Target, an ABM domain-containing protein: MTFTVFLEMTVRPDADDAAEIAREVLSQTGAREGIESLEVLVDDADPLKWVVIEKWASVEARNAYVAWRASPEGANRLGDIMATPPVFRTFESTVPLT

Starting nanobody (VHH): QVQLVESGGGLVQAGGSLRLSCAASGFTSGSSNIGWYRQAPGKQRELVAAITSRKYPMYADFVEGRFTISRGNAKNTVYLQMNSLSVEDTAVYYCATGWNFWDPELYPYWGQGTQVTVSS

Computed backbone of the complex, before any changes:
């Protein structure tokens, strides 16, 4: 069952390297076992508001990724571009439309 | 092996200031982020401020410019300068550290906490 996660973040106005850091971190995420898709969307009204959309094959696959990020091997610099604490939203269920 | 020790809490009158310290030991420097969290009785623990290993700070919205987080030259000590304190700031303040996006569920190391009490 696909597991969807939104990582809602606000980028610091002075983070000139924000896209570079995001690509570095998210290329690692995109190489993780069980990732199905990964996108970064920019809010039309505020170019500093980003949403990272992760689609995973299972909750277990994302839990393994999260455990890896909590270890020294998963250390990353995404926090360096954030102005405020990020917000995570998770979705296991859908409303069928077909 | 990692230890976090908070200090600097206490009783202060509204409008006053306190400076909290978090001394960290037992982990490799330069790869960790350190955050301050607080928990008031009957409330959930909430992020107050965090600072990355590269010294970039972030703050919760309710801070509204009143608090400043900074990292010492040794990078294993983090300070929270709290100004213009109000009764709503009364809580136990914890420091925590980890290697990821400041998600508190992923922080493996937490201090014991230091009480901050603001009287009116």
């Amino acid at each position: 069952m696909t597991f969807t996660v939104f990582l809602e973040m606000t980028v610091r106005p002075d983070a000139d390297d924000a896209a570079e850091i995001a690509r570095e971190v998210l290329s690692q995420t995109g190489a993780r076992e069980g990732i199905e898709s990964l996108e970064v969307l920019v809010d039309d009204a505020d170019p500093l508001k980003w949403v990272v959309i992760e689609k995973w094959a299972s909750v277990e696959a994302r839990n393994a990724y999260v455990a890896w990020r909590a270890s020294p091997e998963g250390a990353n610099r995404l926090g360096d571009i954030m102005a405020t604490p990020p917000v995570f939203r998770t979705f296991e269920s859908t409303v069928p439309l077909t | 092996q990692v230890q976090l020790v908070e200090s600097g809490g206490g009783l202060v009158q509204a409008g006053g200031s306190l400076r909290l310290s978090c001394a960290a030991s037992g982990f490799t420097s330069g790869s960790s982020n350190i955050g301050w969290y607080r928990q008031a009785p009957g409330k959930q623990r909430e992020l107050v401020a965090a600072i990355t290993s590269r010294k970039y700070p972030m703050y919760a919205d309710f801070v509204e410019g009143r608090f400043t987080i900074s990292r010492g030259n040794a990078k294993n000590t983090v300070y929270l300068q709290m100004n213009s304190l109000s009764v709503e700031d009364t809580a136990v303040y914890y420091c925590a550290t980890g290697w990821n996006f400041w998600d508190p569920e992923l922080y493996p190391y937490w201090g014991q906490g230091t009480q901050v009490t603001v009287s009116s």

The site on the target combines helical residues, including Arg62, Tyr65, Val66, Arg69, Ala70 and Leu78 to Asp80, with loop residues Arg12, Asn76, Arg77 and Met82 to Pro86, and strand residue Phe88. All structures and outcomes here are computed rather than measured. Numbering is sequential along each chain and follows no antibody scheme.

## Tyrosine 56 to aspartate

Mutating tyrosine 56 to aspartate in CDR2 ranks worse than the starting nanobody, which remains the current lead. Neither can be placed reliably on the target, so contacts cannot explain the result.

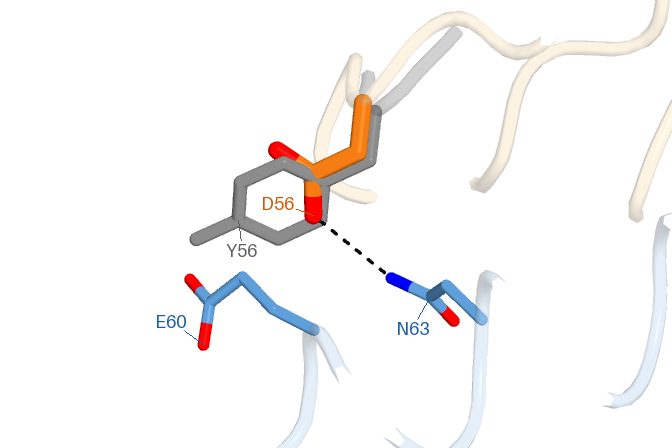
Tyrosine 56 to aspartate near target Glu60 and Asn63, with the old binder laid onto the new pose (old side chain gray, new orange, target residues blue). Dashes in these pictures mark polar contacts in a single prediction; the text goes by what most predictions agree on, which may be fewer bonds.

## Arginine 54 to tyrosine

Changing arginine 54 to tyrosine in CDR2 comes out behind in the prediction. A positive charge gives way to an aromatic ring, but the binding mode is still uncertain and the cause is unclear.

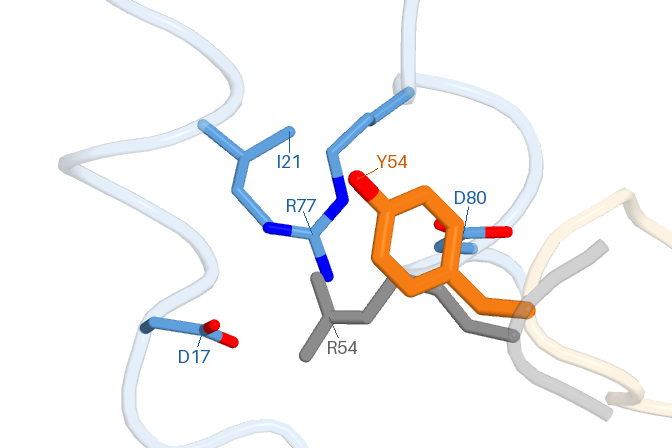
Arginine 54 to tyrosine, with target Asp17, Ile21, Arg77 and Asp80.

## Tryptophan 99 to phenylalanine

In CDR3, tryptophan 99 to phenylalanine is predicted to be beneficial, and this mutant becomes the current lead. The nanobody now takes a defined pose, with Phe99 against target Ser71, Pro72 and Ala75. The smaller ring may fit this patch more easily while keeping a nonpolar face.

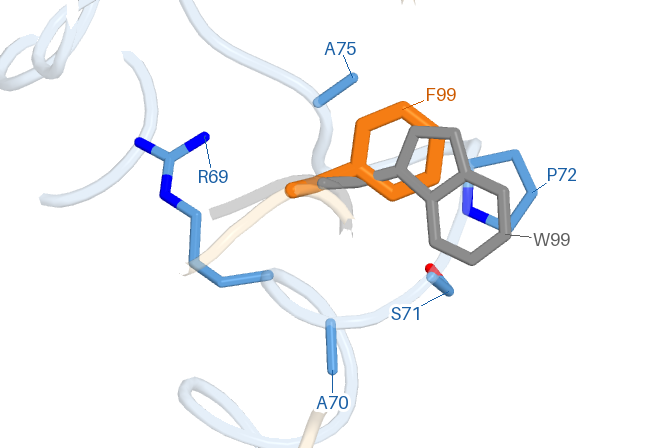
Tryptophan 99 to phenylalanine, with target Ser71, Pro72 and Ala75.

## Aspartate 103 to glutamate

Aspartate 103 to glutamate in CDR3 is predicted to be neutral and is not kept. Asp103 has no lasting target contact, whereas the longer glutamate reaches target Arg62 to form a salt bridge. The cost of desolvating and ordering the pair may cancel the attraction.

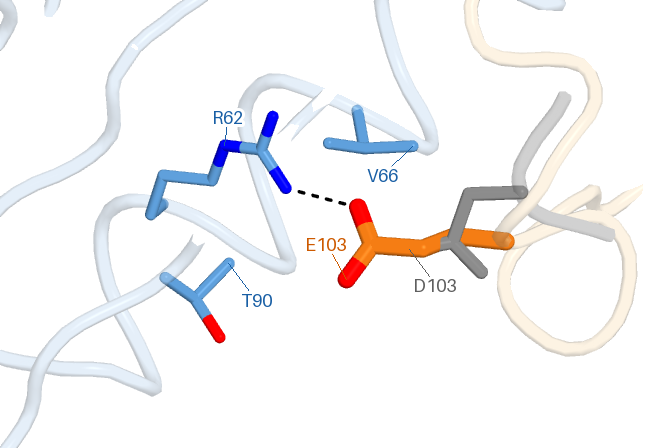
Aspartate 103 to glutamate near target Arg62, Val66 and Thr90, with the old binder laid onto the new pose.

## Serine 29 to valine

With serine 29 to valine in CDR1, predicted affinity is far lower. Ser29 does not consistently touch the target, yet the mutant loses its defined pose. The branched, nonpolar side chain may act indirectly, through the shape of the loop.

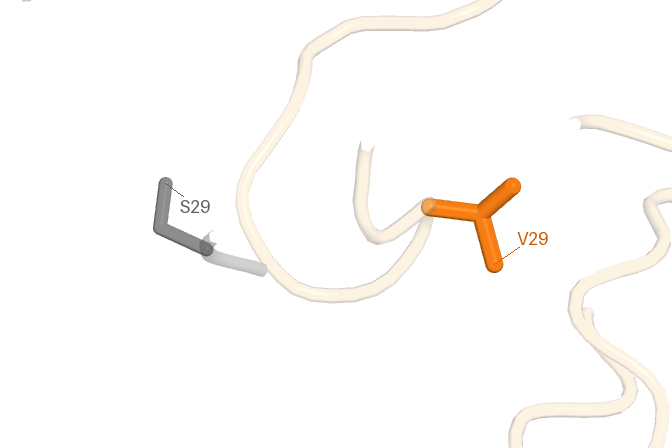
Serine 29 to valine, laid onto the earlier pose, with no target residue close enough to draw.

## Methionine 58 to arginine, tyrosine 59 to tryptophan

The CDR2 mutant combining methionine 58 to arginine and tyrosine 59 to tryptophan ranks far worse. In the current lead, Met58 lies along target Met82 to Pro85, and the Tyr59 backbone hydrogen-bonds to the backbone of target Ala83. The mutant has no reliable placement. A charge may suit this largely nonpolar loop poorly, or the larger ring may disturb the backbone pairing, but the two effects cannot be separated.

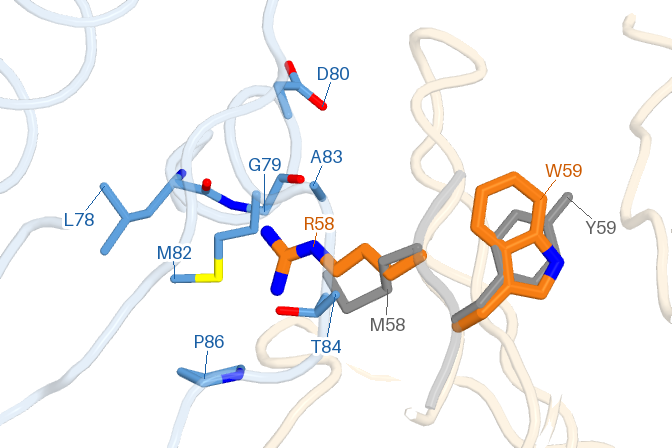
Methionine 58 to arginine and tyrosine 59 to tryptophan, laid onto the earlier pose near target Met82, Ala83 and Thr84.

## Lysine 55 to glycine

Lysine 55 to glycine in CDR2 comes out ahead in the prediction and is carried forward. Neither residue holds a target contact, although binder Phe99 gains one with target Ala70. Glycine allows backbone angles that lysine disfavors, which may let the nanobody settle differently.

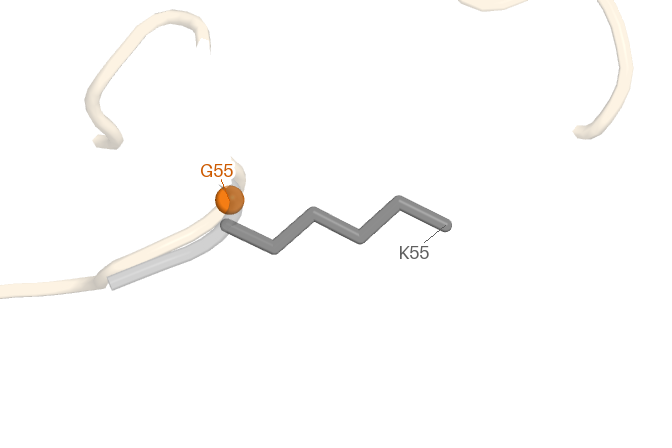
Lysine 55 to glycine, with no target residue in drawing range.

## Serine 29 to valine with Gly55 present

On this lead, serine 29 to valine ranks worse and is dropped. Neither side chain engages the target steadily, so contacts do not account for the loss. A penalty in both backgrounds suggests that CDR1 itself accommodates serine better.

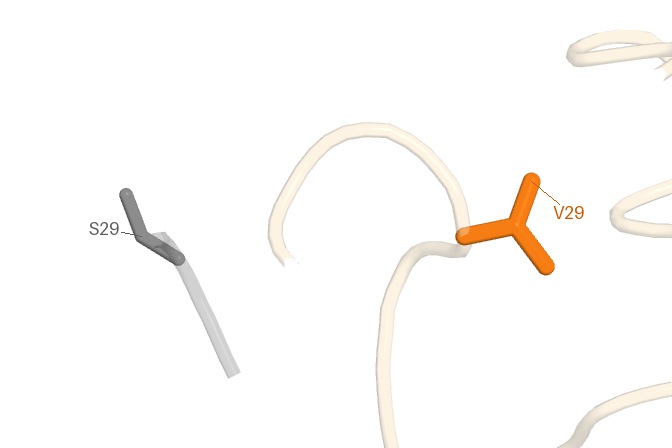
Serine 29 to valine, with the old binder laid onto the new pose and no target residue near enough to show.

## Phenylalanine 99 to tyrosine

Predicted affinity is about the same after mutating phenylalanine 99 to tyrosine, so the current lead stands. The ring still rests on target Ala70, Ser71 and Pro72 but leaves Ala75. The added hydroxyl appears to be tolerated without offering an advantage.

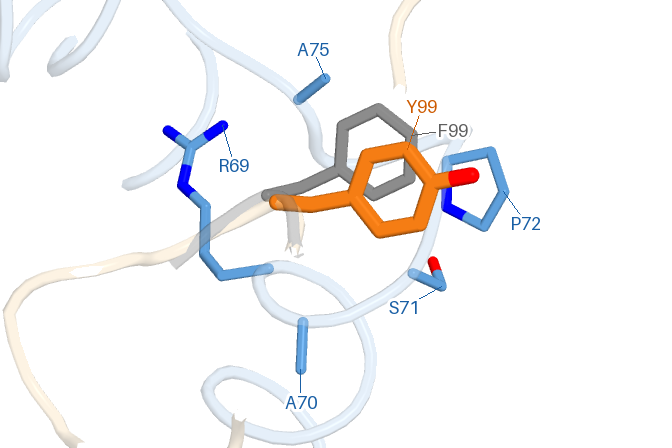
Phenylalanine 99 to tyrosine, with target Ala70, Ser71, Pro72 and Ala75.

## Phenylalanine 99 to tyrosine, asparagine 100 to threonine

Pairing phenylalanine 99 to tyrosine with asparagine 100 to threonine is predicted to be deleterious. Asn100 only grazes target Arg69 and Ala70, while Thr100 hydrogen-bonds to the target's Arg69 backbone and to its Asn76. Tyr99 keeps target Ser71, Pro72 and Ala75 but loses Ala70. Since tyrosine alone is neutral, the threonine or the combination is probably responsible, despite the new hydrogen bonds.

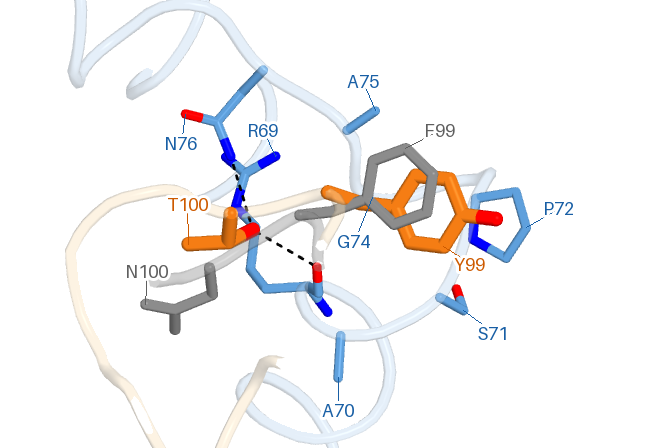
Phenylalanine 99 to tyrosine and asparagine 100 to threonine, with target Arg69, Ser71, Pro72, Ala75 and Asn76.

## Tyrosine 107 to alanine

Tyrosine 107 to alanine in CDR3 ranks better and joins the current lead. Neither residue has a persistent target contact, and neighboring binder Leu106 loses its contact with target Ala70. The contacts leave the gain unexplained, though removing a bulky ring may let CDR3 relax.

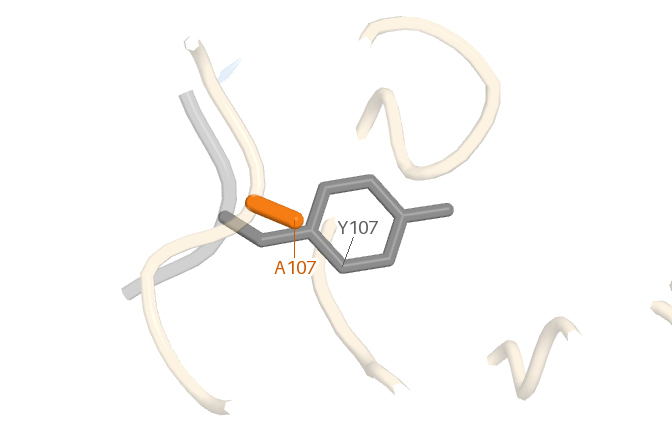
Tyrosine 107 to alanine, with no target residue close enough to draw.

## Arginine 54 to glycine

Mutating arginine 54 to glycine comes out far behind in the prediction. Arg54 lies against target Arg77 and Asp80, forming a salt bridge with the aspartate despite the nearby positive charge. Gly54 only brushes Asp80, so the penalty plausibly reflects packing and charge pairing that nothing replaces in this background.

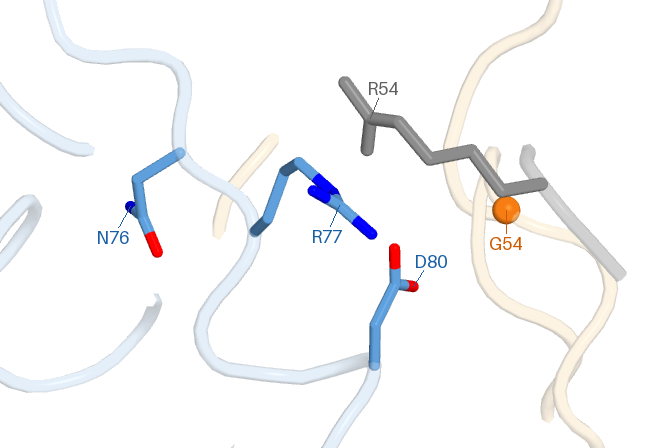
Arginine 54 to glycine, with target Asn76, Arg77 and Asp80.

## Aspartate 103 to glutamate, proline 108 to lysine

With aspartate 103 to glutamate and proline 108 to lysine together, predicted affinity is higher, and both mutations are kept. Glu103 meets target Val66 where Asp103 had no steady partner, while position 108 has none before or after. Elsewhere, binder Met58 gains target Ala83, binder Phe101 gains target Gly79 and Pro86, and binder Phe99 leaves target Ala70, Ser71 and Pro72.

Removing the rigid proline may let CDR3 shift across the site. Glutamate alone is neutral on an earlier lead, but Lys108 is never tested alone, so the credit belongs to the pair.

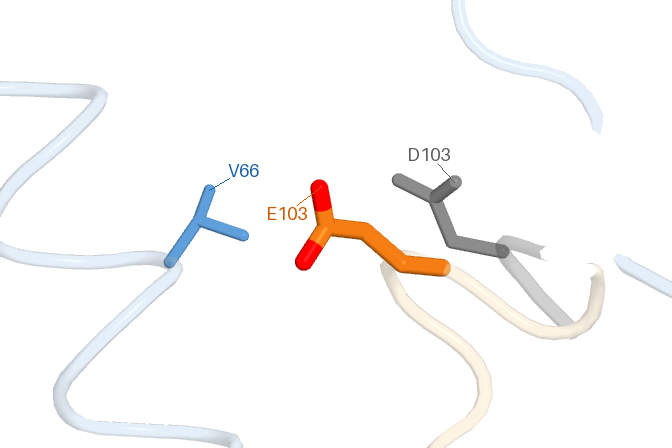
Aspartate 103 to glutamate, with target Val66.

## Methionine 58 to serine

Methionine 58 to serine is predicted to be deleterious. Met58 spans target Gly79, Met82, Ala83, Thr84 and Pro85, whereas serine retains only Thr84. A short polar side chain apparently cannot cover this surface as the flexible, nonpolar methionine does.

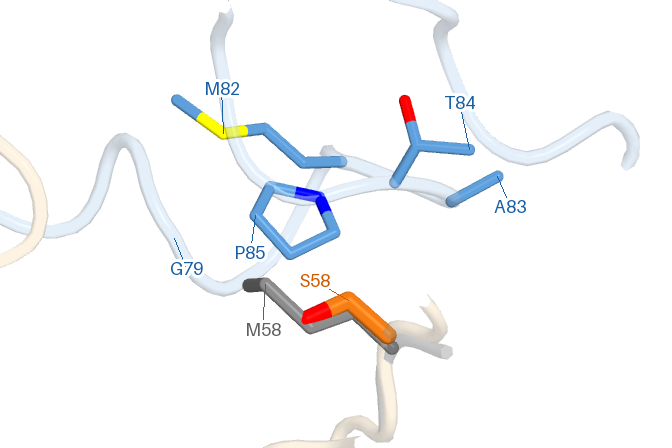
Methionine 58 to serine, with target Gly79 and Met82 to Pro85.

## Asparagine 100 to valine

The asparagine 100 to valine mutant ranks far worse. Asn100 makes only glancing contact with target Arg69 and Ala70, yet with valine the pose becomes uncertain. Valine branches near the backbone, as threonine does, and may disfavor a CDR3 conformation that asparagine supports.

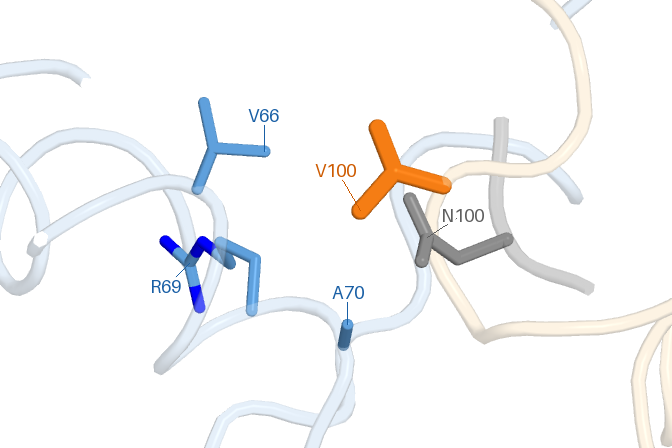
Asparagine 100 to valine, with target Val66, Arg69 and Ala70.

## Arginine 54 to glycine with Glu103 and Lys108 present

On the current lead, arginine 54 to glycine is predicted to be neutral, and arginine stays. The salt bridge to target Asp80 goes, as does the close approach to the like charge of target Arg77, and the Gly54 backbone hydrogen-bonds to Asp80. That bond may supply the compensation missing from the earlier glycine mutant.

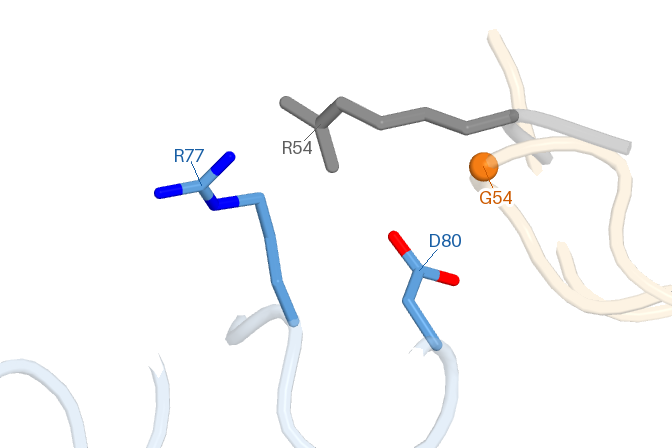
Arginine 54 to glycine, with target Arg77 and Asp80.

## Asparagine 100 to lysine

Changing asparagine 100 to lysine gives far lower predicted affinity. The light contact with target Arg69 and Ala70 gives way to a complex with no dependable pose. Repulsion from Arg69 could contribute, but uncharged replacements also fare poorly, so a role for asparagine in shaping the loop fits the series better.

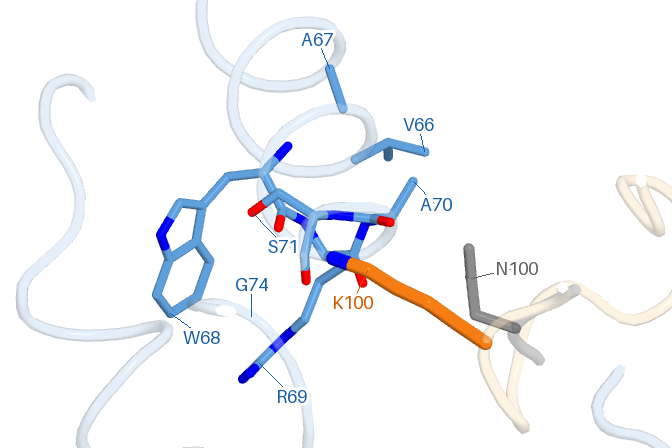
Asparagine 100 to lysine, laid onto the earlier pose near target Val66, Arg69 and Ala70.

## The best design and what the target favors

Best-ranked nanobody: QVQLVESGGGLVQAGGSLRLSCAASGFTSGSSNIGWYRQAPGKQRELVAAITSRGYPMYADFVEGRFTISRGNAKNTVYLQMNSLSVEDTAVYYCATGFNFWEPELAKYWGQGTQVTVSS

This design carries lysine 55 to glycine, tryptophan 99 to phenylalanine, aspartate 103 to glutamate, tyrosine 107 to alanine and proline 108 to lysine. It ranks far better than the start, and its interface is predicted with confidence.

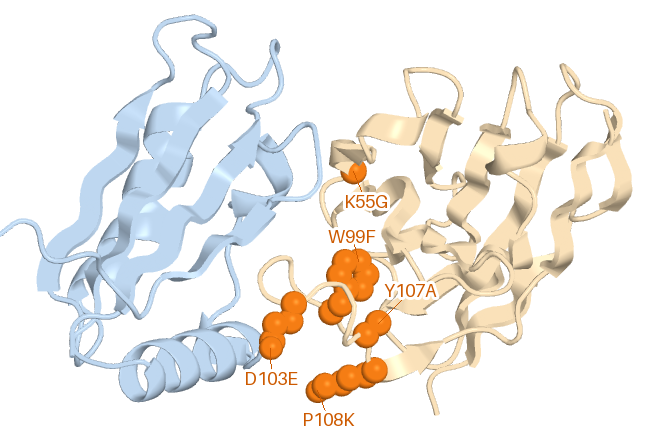
The whole final complex, with the target pale blue, the binder pale orange and side chains that differ from the start as orange spheres.

CDR2 and CDR3 carry the modelled interface. In CDR2, Thr52 hydrogen-bonds to target Asp80, Arg54 forms a salt bridge with it, and Tyr56 rests on target Arg12 and Asp80. Binder Met58, the Tyr59 backbone and framework Leu47 engage the target loop from Met82 to Pro85. In CDR3, Phe101 meets target Gly79 and Pro86, Glu103 meets target Val66, and Trp102 lies among target Tyr65, Val66, Arg69, Asn76, Leu78 and Phe88. The case for aromatics at 101 and 102 rests on contacts alone, as neither is mutated.

In the binder, the predictions favor a long nonpolar side chain at 58 and a partner for target Asp80 at 54, most consistently arginine. They also favor phenylalanine or tyrosine at 99, small residues at 55 and 107, and Glu103 together with Lys108. They disfavor valine at 29, aspartate at 56, tyrosine at 54, serine at 58, and Arg58 paired with Trp59. Although Asn100 hardly meets the target, every mutant that replaces it ranks worse, so the predictions favor keeping it.